Changing a minibinder against a glutaredoxin family protein

The target is a bacterial glutaredoxin family protein.

Target sequence: MRPTVTLYTRVGCLLCAEAESALRRLAARLRFDLSVTDIEADEELHRRFLFEVPVVAVGDRIVAQAPIDIRRLEEDLREALRALD

Starting binder: DERLRRMRVRTRYRNTPQGLRQLITLEVESEDDAVEMRRKLIRWARAQGGTVRFVEDLDDVDEPVEPPGPSGLAAANAAPNVEIARVRVRPQ

This is the structural model for those sequences.
């Protein structure tokens, strides 16, 4: 079963769009499923992540959040995904 | 944290000459919380190369419209990165 990486995003977030593009490219190489969640769909998510998007998570573990460094994202994901073993 | 759990957040959409924009309303329990939430929103906007414009009441904003469909979301994302926000203290 492939692990799921979740990107929390919202409308009007340019860094969120960049993070999504990067994560879609990484999904095949690192063998994960990408779930993109709009925080505006849930008030609790909206409150929690309004000031932090883009947020990248594996399960309950936050791997990256604003200000996100796309260049480190791949390595940080590799480490988080390895920890699932 | 506790401030975030007691904050209410609401998004509405409006038409402007620059296209569809959203208005974010944060409702908090104290003036101290309002100051902090404004600082957080400004910090977040700057991290993505944008700015925030704060408005004080609904009369400063055009009539709300329905949330956008897929094409409307694309237009909103293409617009200048200016957040329109209101932070107000919840009445007792």
């Amino acid at each position: 079963m492939r692990p799921t990486v979740t990107l929390y995003t919202r409308v009007g977030c340019l860094l969120c769009a960049e993070a999504e593009s990067a994560l879609r490219r990484l999904a095949a190489r690192l063998r994960f499923d990408l779930s993109v969640t709009d925080i505006e769909a849930d008030e609790e998510l909206h409150r929690r992540f309004l000031f932090e998007v883009p947020v990248v998570a594996v399960g309950d573990r936050i791997v990256a959040q604003a200000p996100i460094d796309i260049r480190r994202l791949e390595e940080d994901l590799r480490e988080a995904l390895r920890a699932l073993d | 944290d506790e401030r975030l759990r007691r904050m209410r957040v609401r998004t509405r959409y409006r038409n402007t000459p620059q296209g569809l924009r959203q208005l974010i309303t944060l409702e908090v329990e104290s003036e101290d919380d309002a100051v902090e939430m404004r600082r957080k929103l400004i910090r977040w906007a700057r991290a993505q190369g944008g700015t925030v414009r704060f408005v004080e009441d609904l009369d400063d904003v055009d009539e709300p419209v329905e949330p956008p469909g897929p094409s409307g979301l694309a237009a909103a994302n293409a617009a200048p990165n200016v957040e329109i926000a209101r932070v107000r203290v919840r009445p007792q």

All structures and binding outcomes here are computer predictions, not laboratory measurements.

Q: The binder's Met37 rests against target Phe51, and its Glu83 forms a salt bridge with target Arg10. What does M37G+E83N do?

A: Computed binding goes down sharply, so the starting design remains the current lead. The binder cannot be placed reliably enough to read its contacts. Losing a nonpolar side chain, losing a charge or loosening the first helix with glycine could each contribute.

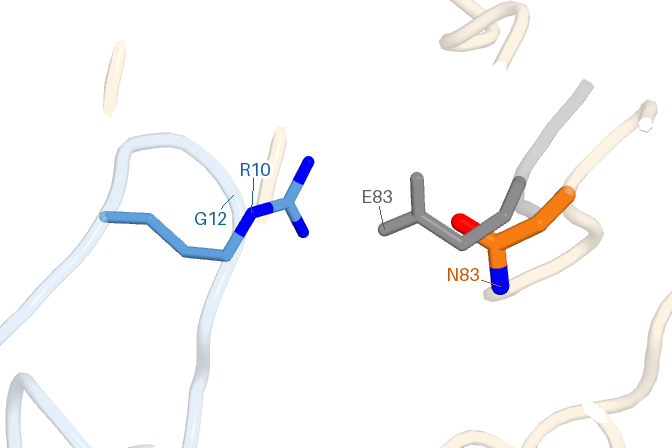
E83N is shown near target Arg10 and Gly12, with the old side chain gray, the new one orange and target residues blue. The close-ups each come from a single predicted structure, whose polar contacts are dashed; some don't hold up in repeat predictions, and the text doesn't count them.

Q: Binder Tyr13 hydrogen-bonds to target Glu40, while binder Thr25 has no lasting contact. How does Y13R+T25S fare?

A: It is predicted to bind far better and becomes the current lead. Arg13 forms a salt bridge with Glu40 and lies against target Val11, although binder Gln22 loses its hydrogen bonds to the target. Ser25 still has no partner, making the new charge pair the likelier cause.

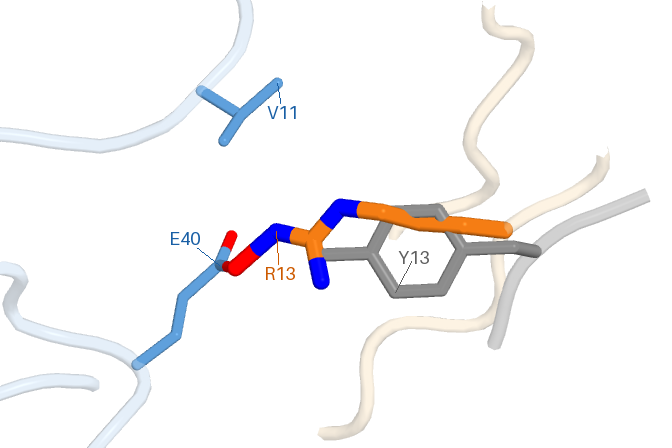
Y13R is shown with target Val11 and Glu40.

Q: Besides those Arg13 contacts, binder Arg8 pairs with target Glu43, and binder Asn81 touches target Leu14. What follows from R8Q+R13P+N81Y?

A: Computed binding falls steeply, and the candidate is dropped. Gln8 and Pro13 both lose contact, and Tyr81 meets target Gly12. The missing salt bridges probably matter, and proline may also distort the first strand, where binder Thr11 lets go of target Glu40.

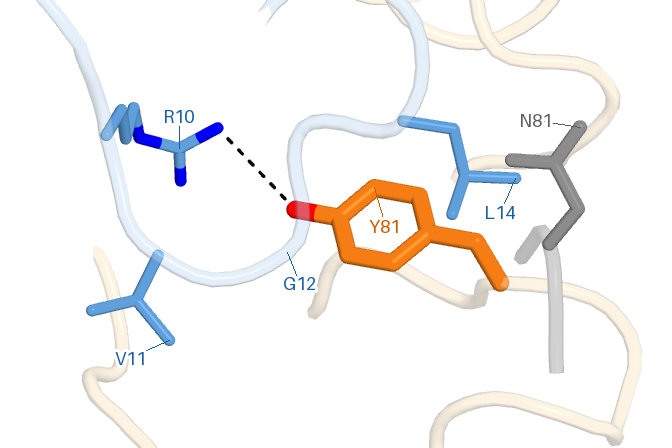
N81Y is shown with target Gly12 and Leu14.

Q: Binder Leu41, in the first helix, touches target Phe51, while binder Ala85, in the fifth strand, has no steady partner. What about L41F+A85L?

A: Computed binding goes up, and both changes are kept. Phe41, Leu85 and binder Ile24 all meet Phe51, and binder Lys40 gains a salt bridge to target Glu52. The larger nonpolar side chains seem to enclose the target's ring more fully, though their separate shares are unknown.

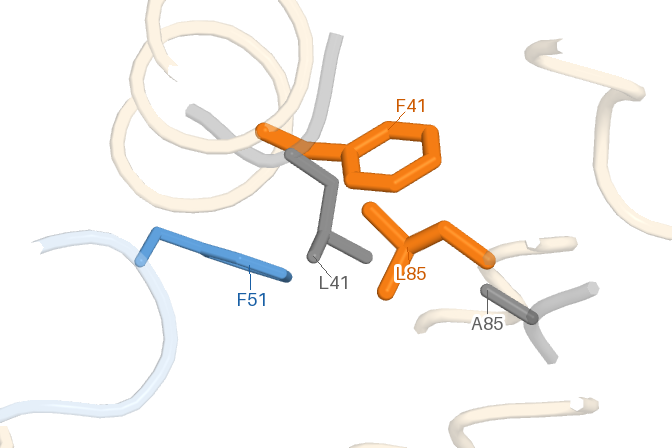
L41F+A85L is shown with target Phe51.

Q: Binder Ala78, Ala79 and Pro80, running from the fourth strand into a loop, make no lasting target contact. What does A78I+A79G+P80N bring?

A: This candidate is predicted to bind better and takes over as the current lead. Ile78 settles against target Leu14, which binder Thr51 leaves. Gly79 only grazes that leucine, and Asn80 stays free. The new nonpolar contact is a plausible reason, but a more flexible loop could also help.

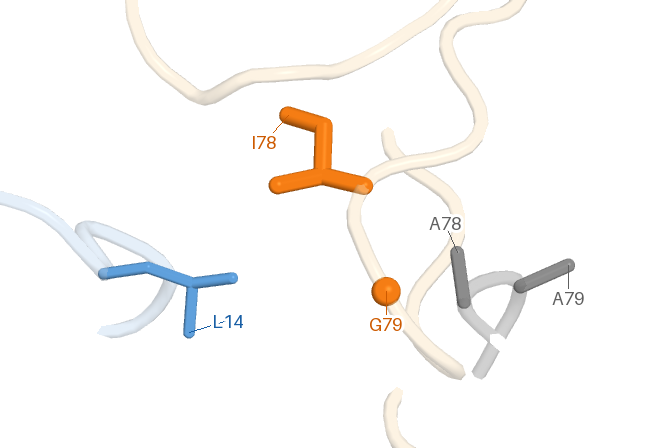
A78I+A79G is shown with target Leu14, the old binder overlaid on the new pose.

Q: Binder Leu4 brushes target Arg47, and binder Gln22 hydrogen-bonds to the backbone of target Val11. How does L4A+Q22R compare?

A: It is predicted to bind worse and is set aside. Arg22 keeps the backbone bond and pairs with target Glu40, but sits close to target Arg10, so repulsion may outweigh the gain. Ala4 takes over a backbone hydrogen bond to Arg47 from binder Arg5.

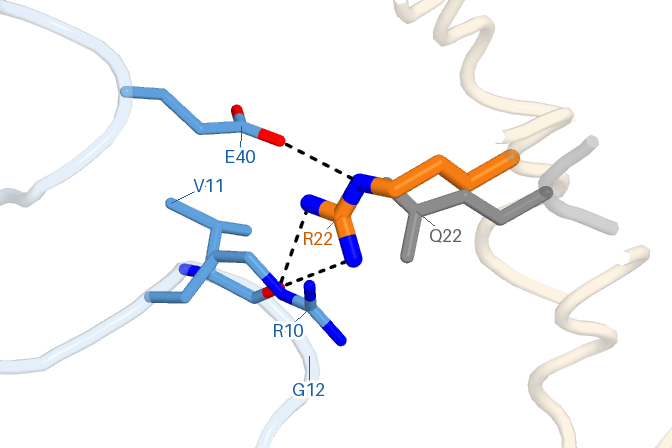
Q22R is shown with target Arg10, Val11 and Glu40.

Q: Binder Ile24 lies against target Leu50 and Phe51. Binder Gln48 touches target Leu15 and hydrogen-bonds to the backbone there and at Leu14. What happens with I24M+Q48W?

A: Computed binding drops a long way, and neither change is kept. Met24 holds only Phe51. Trp48 touches target Cys13 and Leu15 without the backbone bonds, while binder Trp44 loses its packing against target Cys13 and Val53. The bulky ring may both remove a polar anchor and crowd its neighbour.

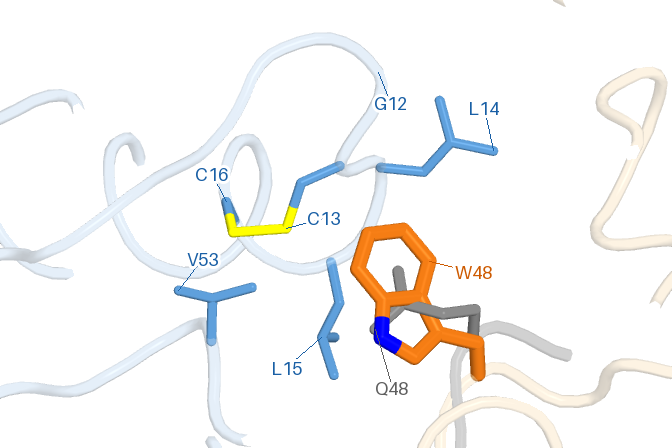
Q48W is shown with target Cys13, Leu14 and Leu15.

Q: Binder Met7 leans on target Arg47, binder Gln48 holds the target backbone, and binder Glu83 pairs with target Arg10. What does M7L+Q48H+E83L do?

A: The candidate is predicted to bind far worse, so the current lead stands. Leu7 adds a backbone bond to Arg47. His48 still touches target Leu15 but bonds to the backbone of target Val53 instead, and Leu83 loses contact. The missing salt bridge and glutamine bonds are both suspects.

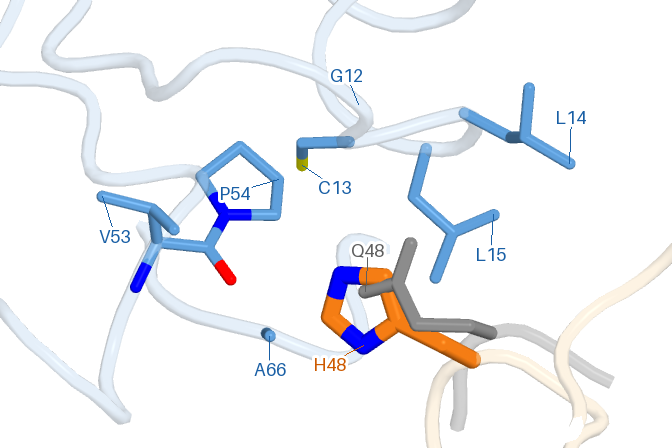
Q48H is shown with target Leu14, Leu15 and Val53.

Q: Binder Phe41 meets target Phe51, and binder Gly79 grazes target Leu14. What comes of F41M+G79A?

A: Computed binding goes down, and the pair is discarded. Met41 still touches Phe51, and Ala79 has no steady partner, so the contacts explain little. An aromatic ring may fit better at 41, or the loop may prefer glycine.

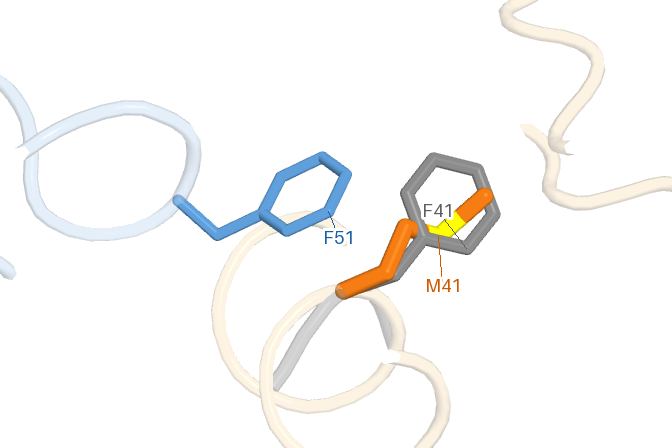
F41M is shown with target Phe51.

Q: Binder Leu26, in the second strand, touches target Leu50, while binder Asp57 sits in a loop without target contact. What about L26I+D57N?

A: Computed binding is about the same, and the current lead stays. Ile26 only brushes Leu50, and Asn57 remains free, suggesting that looser packing here is tolerated.

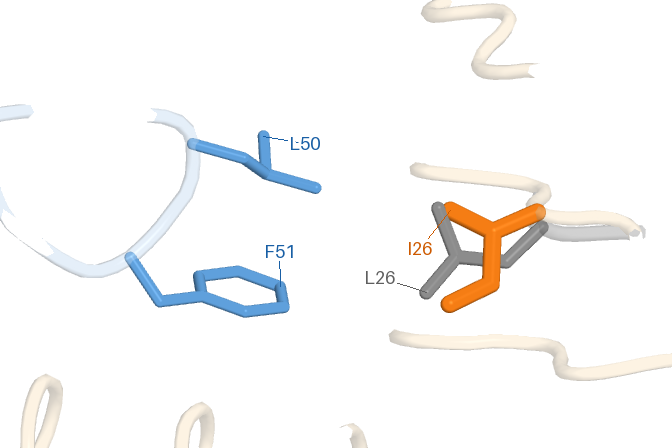
L26I is shown with target Leu50 and Phe51.

Q: With binder Met7 against target Arg47 and binder Glu83 paired with target Arg10, how does M7W+E83D fare?

A: It is predicted to bind worse and is not kept. Trp7 still rests on Arg47, though binder Arg8 now lies near that like charge. Asp83 scarcely reaches Arg10. Aspartate has glutamate's charge but is one carbon shorter, so reach may matter too.

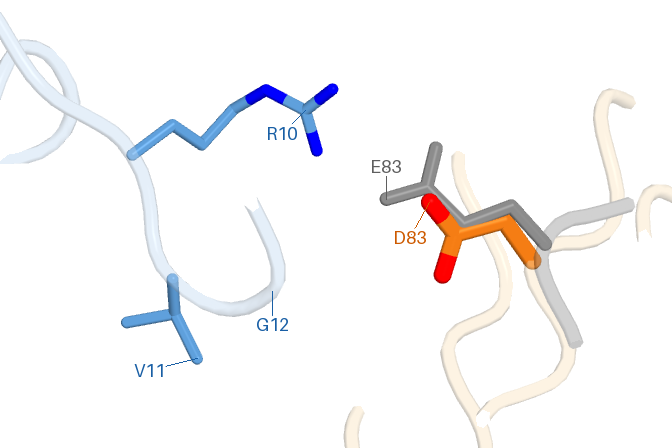
E83D is shown with target Arg10.

Q: Binder Gln22 bonds to the backbone of target Val11, while binder Ser25 and Asn77 have no steady partners. What follows from Q22R+S25E+N77E?

A: Computed binding goes down, leaving the current lead in place. Neither glutamate engages the target. Arg22 touches Val11 without the backbone bond, and binder Arg13 loses its contact there. Arg22 again pairs with target Glu40 close to target Arg10, which supports repulsion as a cause without isolating it.

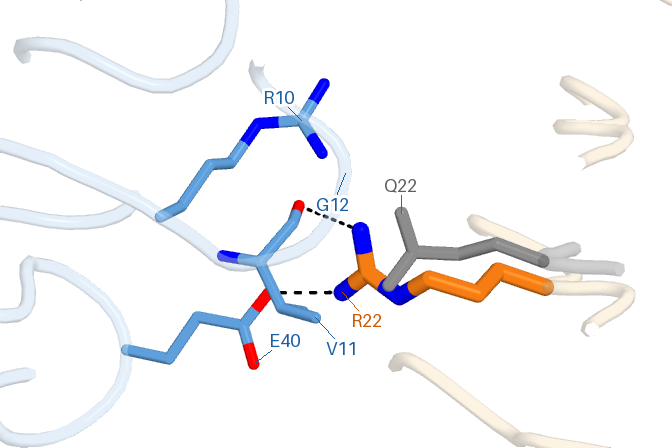
Q22R is shown with target Arg10, Val11 and Glu40.

Q: The binder's Arg13, Gln48 and Leu85 hold the target's Val11 and Glu40, Leu14 and Leu15, and Phe51, respectively. What does R13I+Q48H+L85I do?

A: Predicted binding is far worse, and the changes are dropped. No dependable arrangement of the complex emerges. Disturbing three anchors together is probably too much, but none can be singled out.

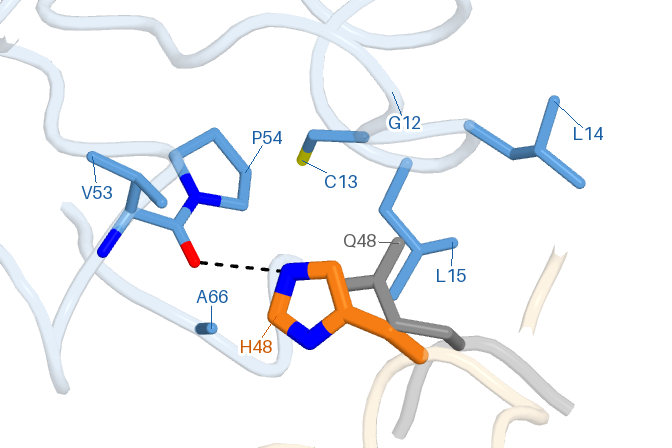
Q48H is shown with target Leu14, Leu15 and Val53.

Q: In the fifth strand, binder Leu85 touches target Phe51, and binder Val89 makes no lasting contact. How does L85A+V89P compare?

A: Computed binding goes down heavily, so the current lead remains. Neither new residue holds the target, and the binder's Val9 and Ile24 come away from target Leu50. Alanine probably leaves a gap beside Phe51, while proline may disrupt the strand.

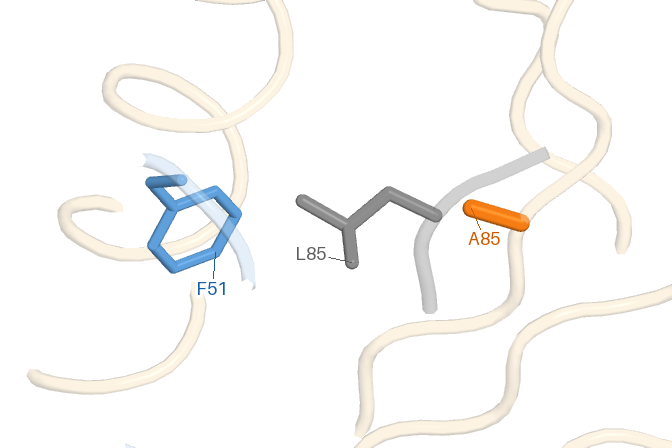
L85A is shown with target Phe51.

Q: Binder Arg5 makes a backbone bond to target Arg47, binder Val9 nestles among target His46, Arg47 and Leu50, and binder Ile78 touches target Leu14. What about R5D+V9S+I78V?

A: The candidate is predicted to bind worse and is set aside. Asp5 only skims Arg47, Ser9 hydrogen-bonds to His46, and Val78 keeps Leu14. The binder's Leu26 and Met37 lose their target contacts. New hydrogen bonds apparently do not repay the lost nonpolar packing.

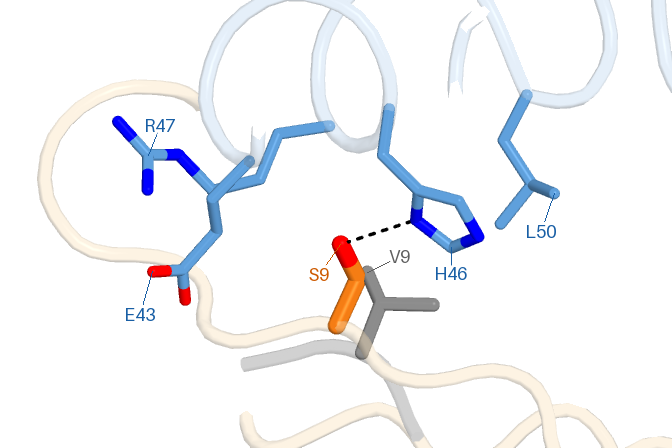
V9S is shown with target His46, Arg47 and Leu50.

Q: Binder Arg43 lightly contacts target Glu52, as binder Asn81 does target Leu14. What happens with R43A+N81H?

A: Computed binding is essentially unchanged, and the current lead is retained. Ala43 has no partner, and His81 still just brushes Leu14, so both positions appear peripheral.

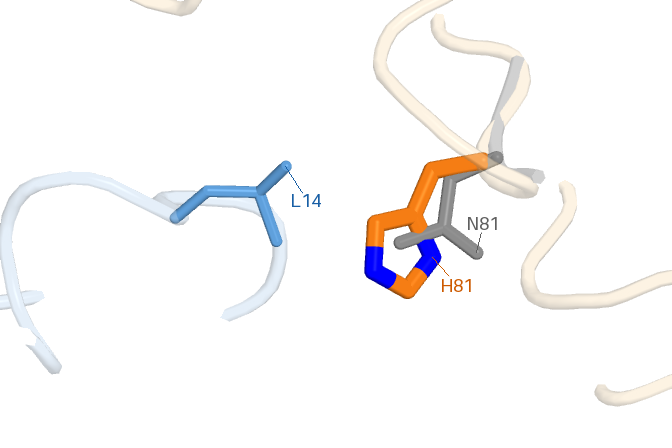
N81H is shown with target Leu14.

The best design overall carries Y13R+T25S+L41F+A78I+A79G+P80N+A85L. It is predicted to bind far better than the start, with a confidently modelled interface.

Final binder: DERLRRMRVRTRRRNTPQGLRQLISLEVESEDDAVEMRRKFIRWARAQGGTVRFVEDLDDVDEPVEPPGPSGLAAANIGNNVEILRVRVRPQ

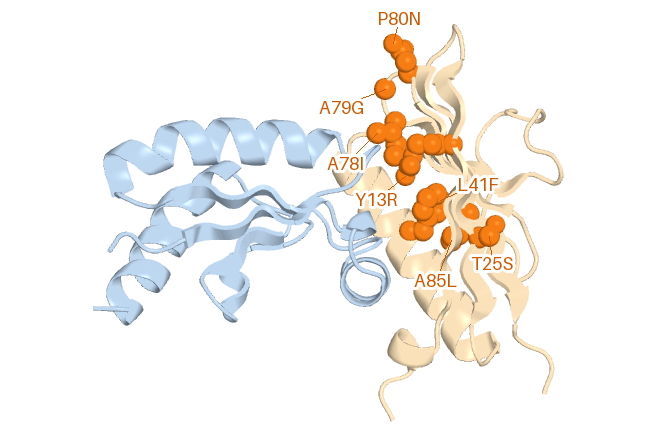
The whole final complex is shown with the target pale blue, the binder pale orange and side chains that differ from the start as orange spheres.

The predictions favor a nonpolar cradle for target Leu50 and Phe51, built from the binder's Val9, Ile24, Leu26, Met37, Phe41, Trp44 and Leu85, plus a nonpolar side chain at binder position 78 for target Leu14. Around it they favor long, oppositely charged partners: binder Arg13, Lys40 and Glu83 for target Glu40, Glu52 and Arg10, respectively. The binder's Gln22, Trp44 and Gln48 supply hydrogen bonds to the target's backbone.

The predictions disfavor arginine at binder position 22, aromatic replacements for Gln48, a shorter or uncharged residue at 83, small or polar residues in the cradle, and proline in strands. Every candidate combines changes, so each of these preferences remains an inference.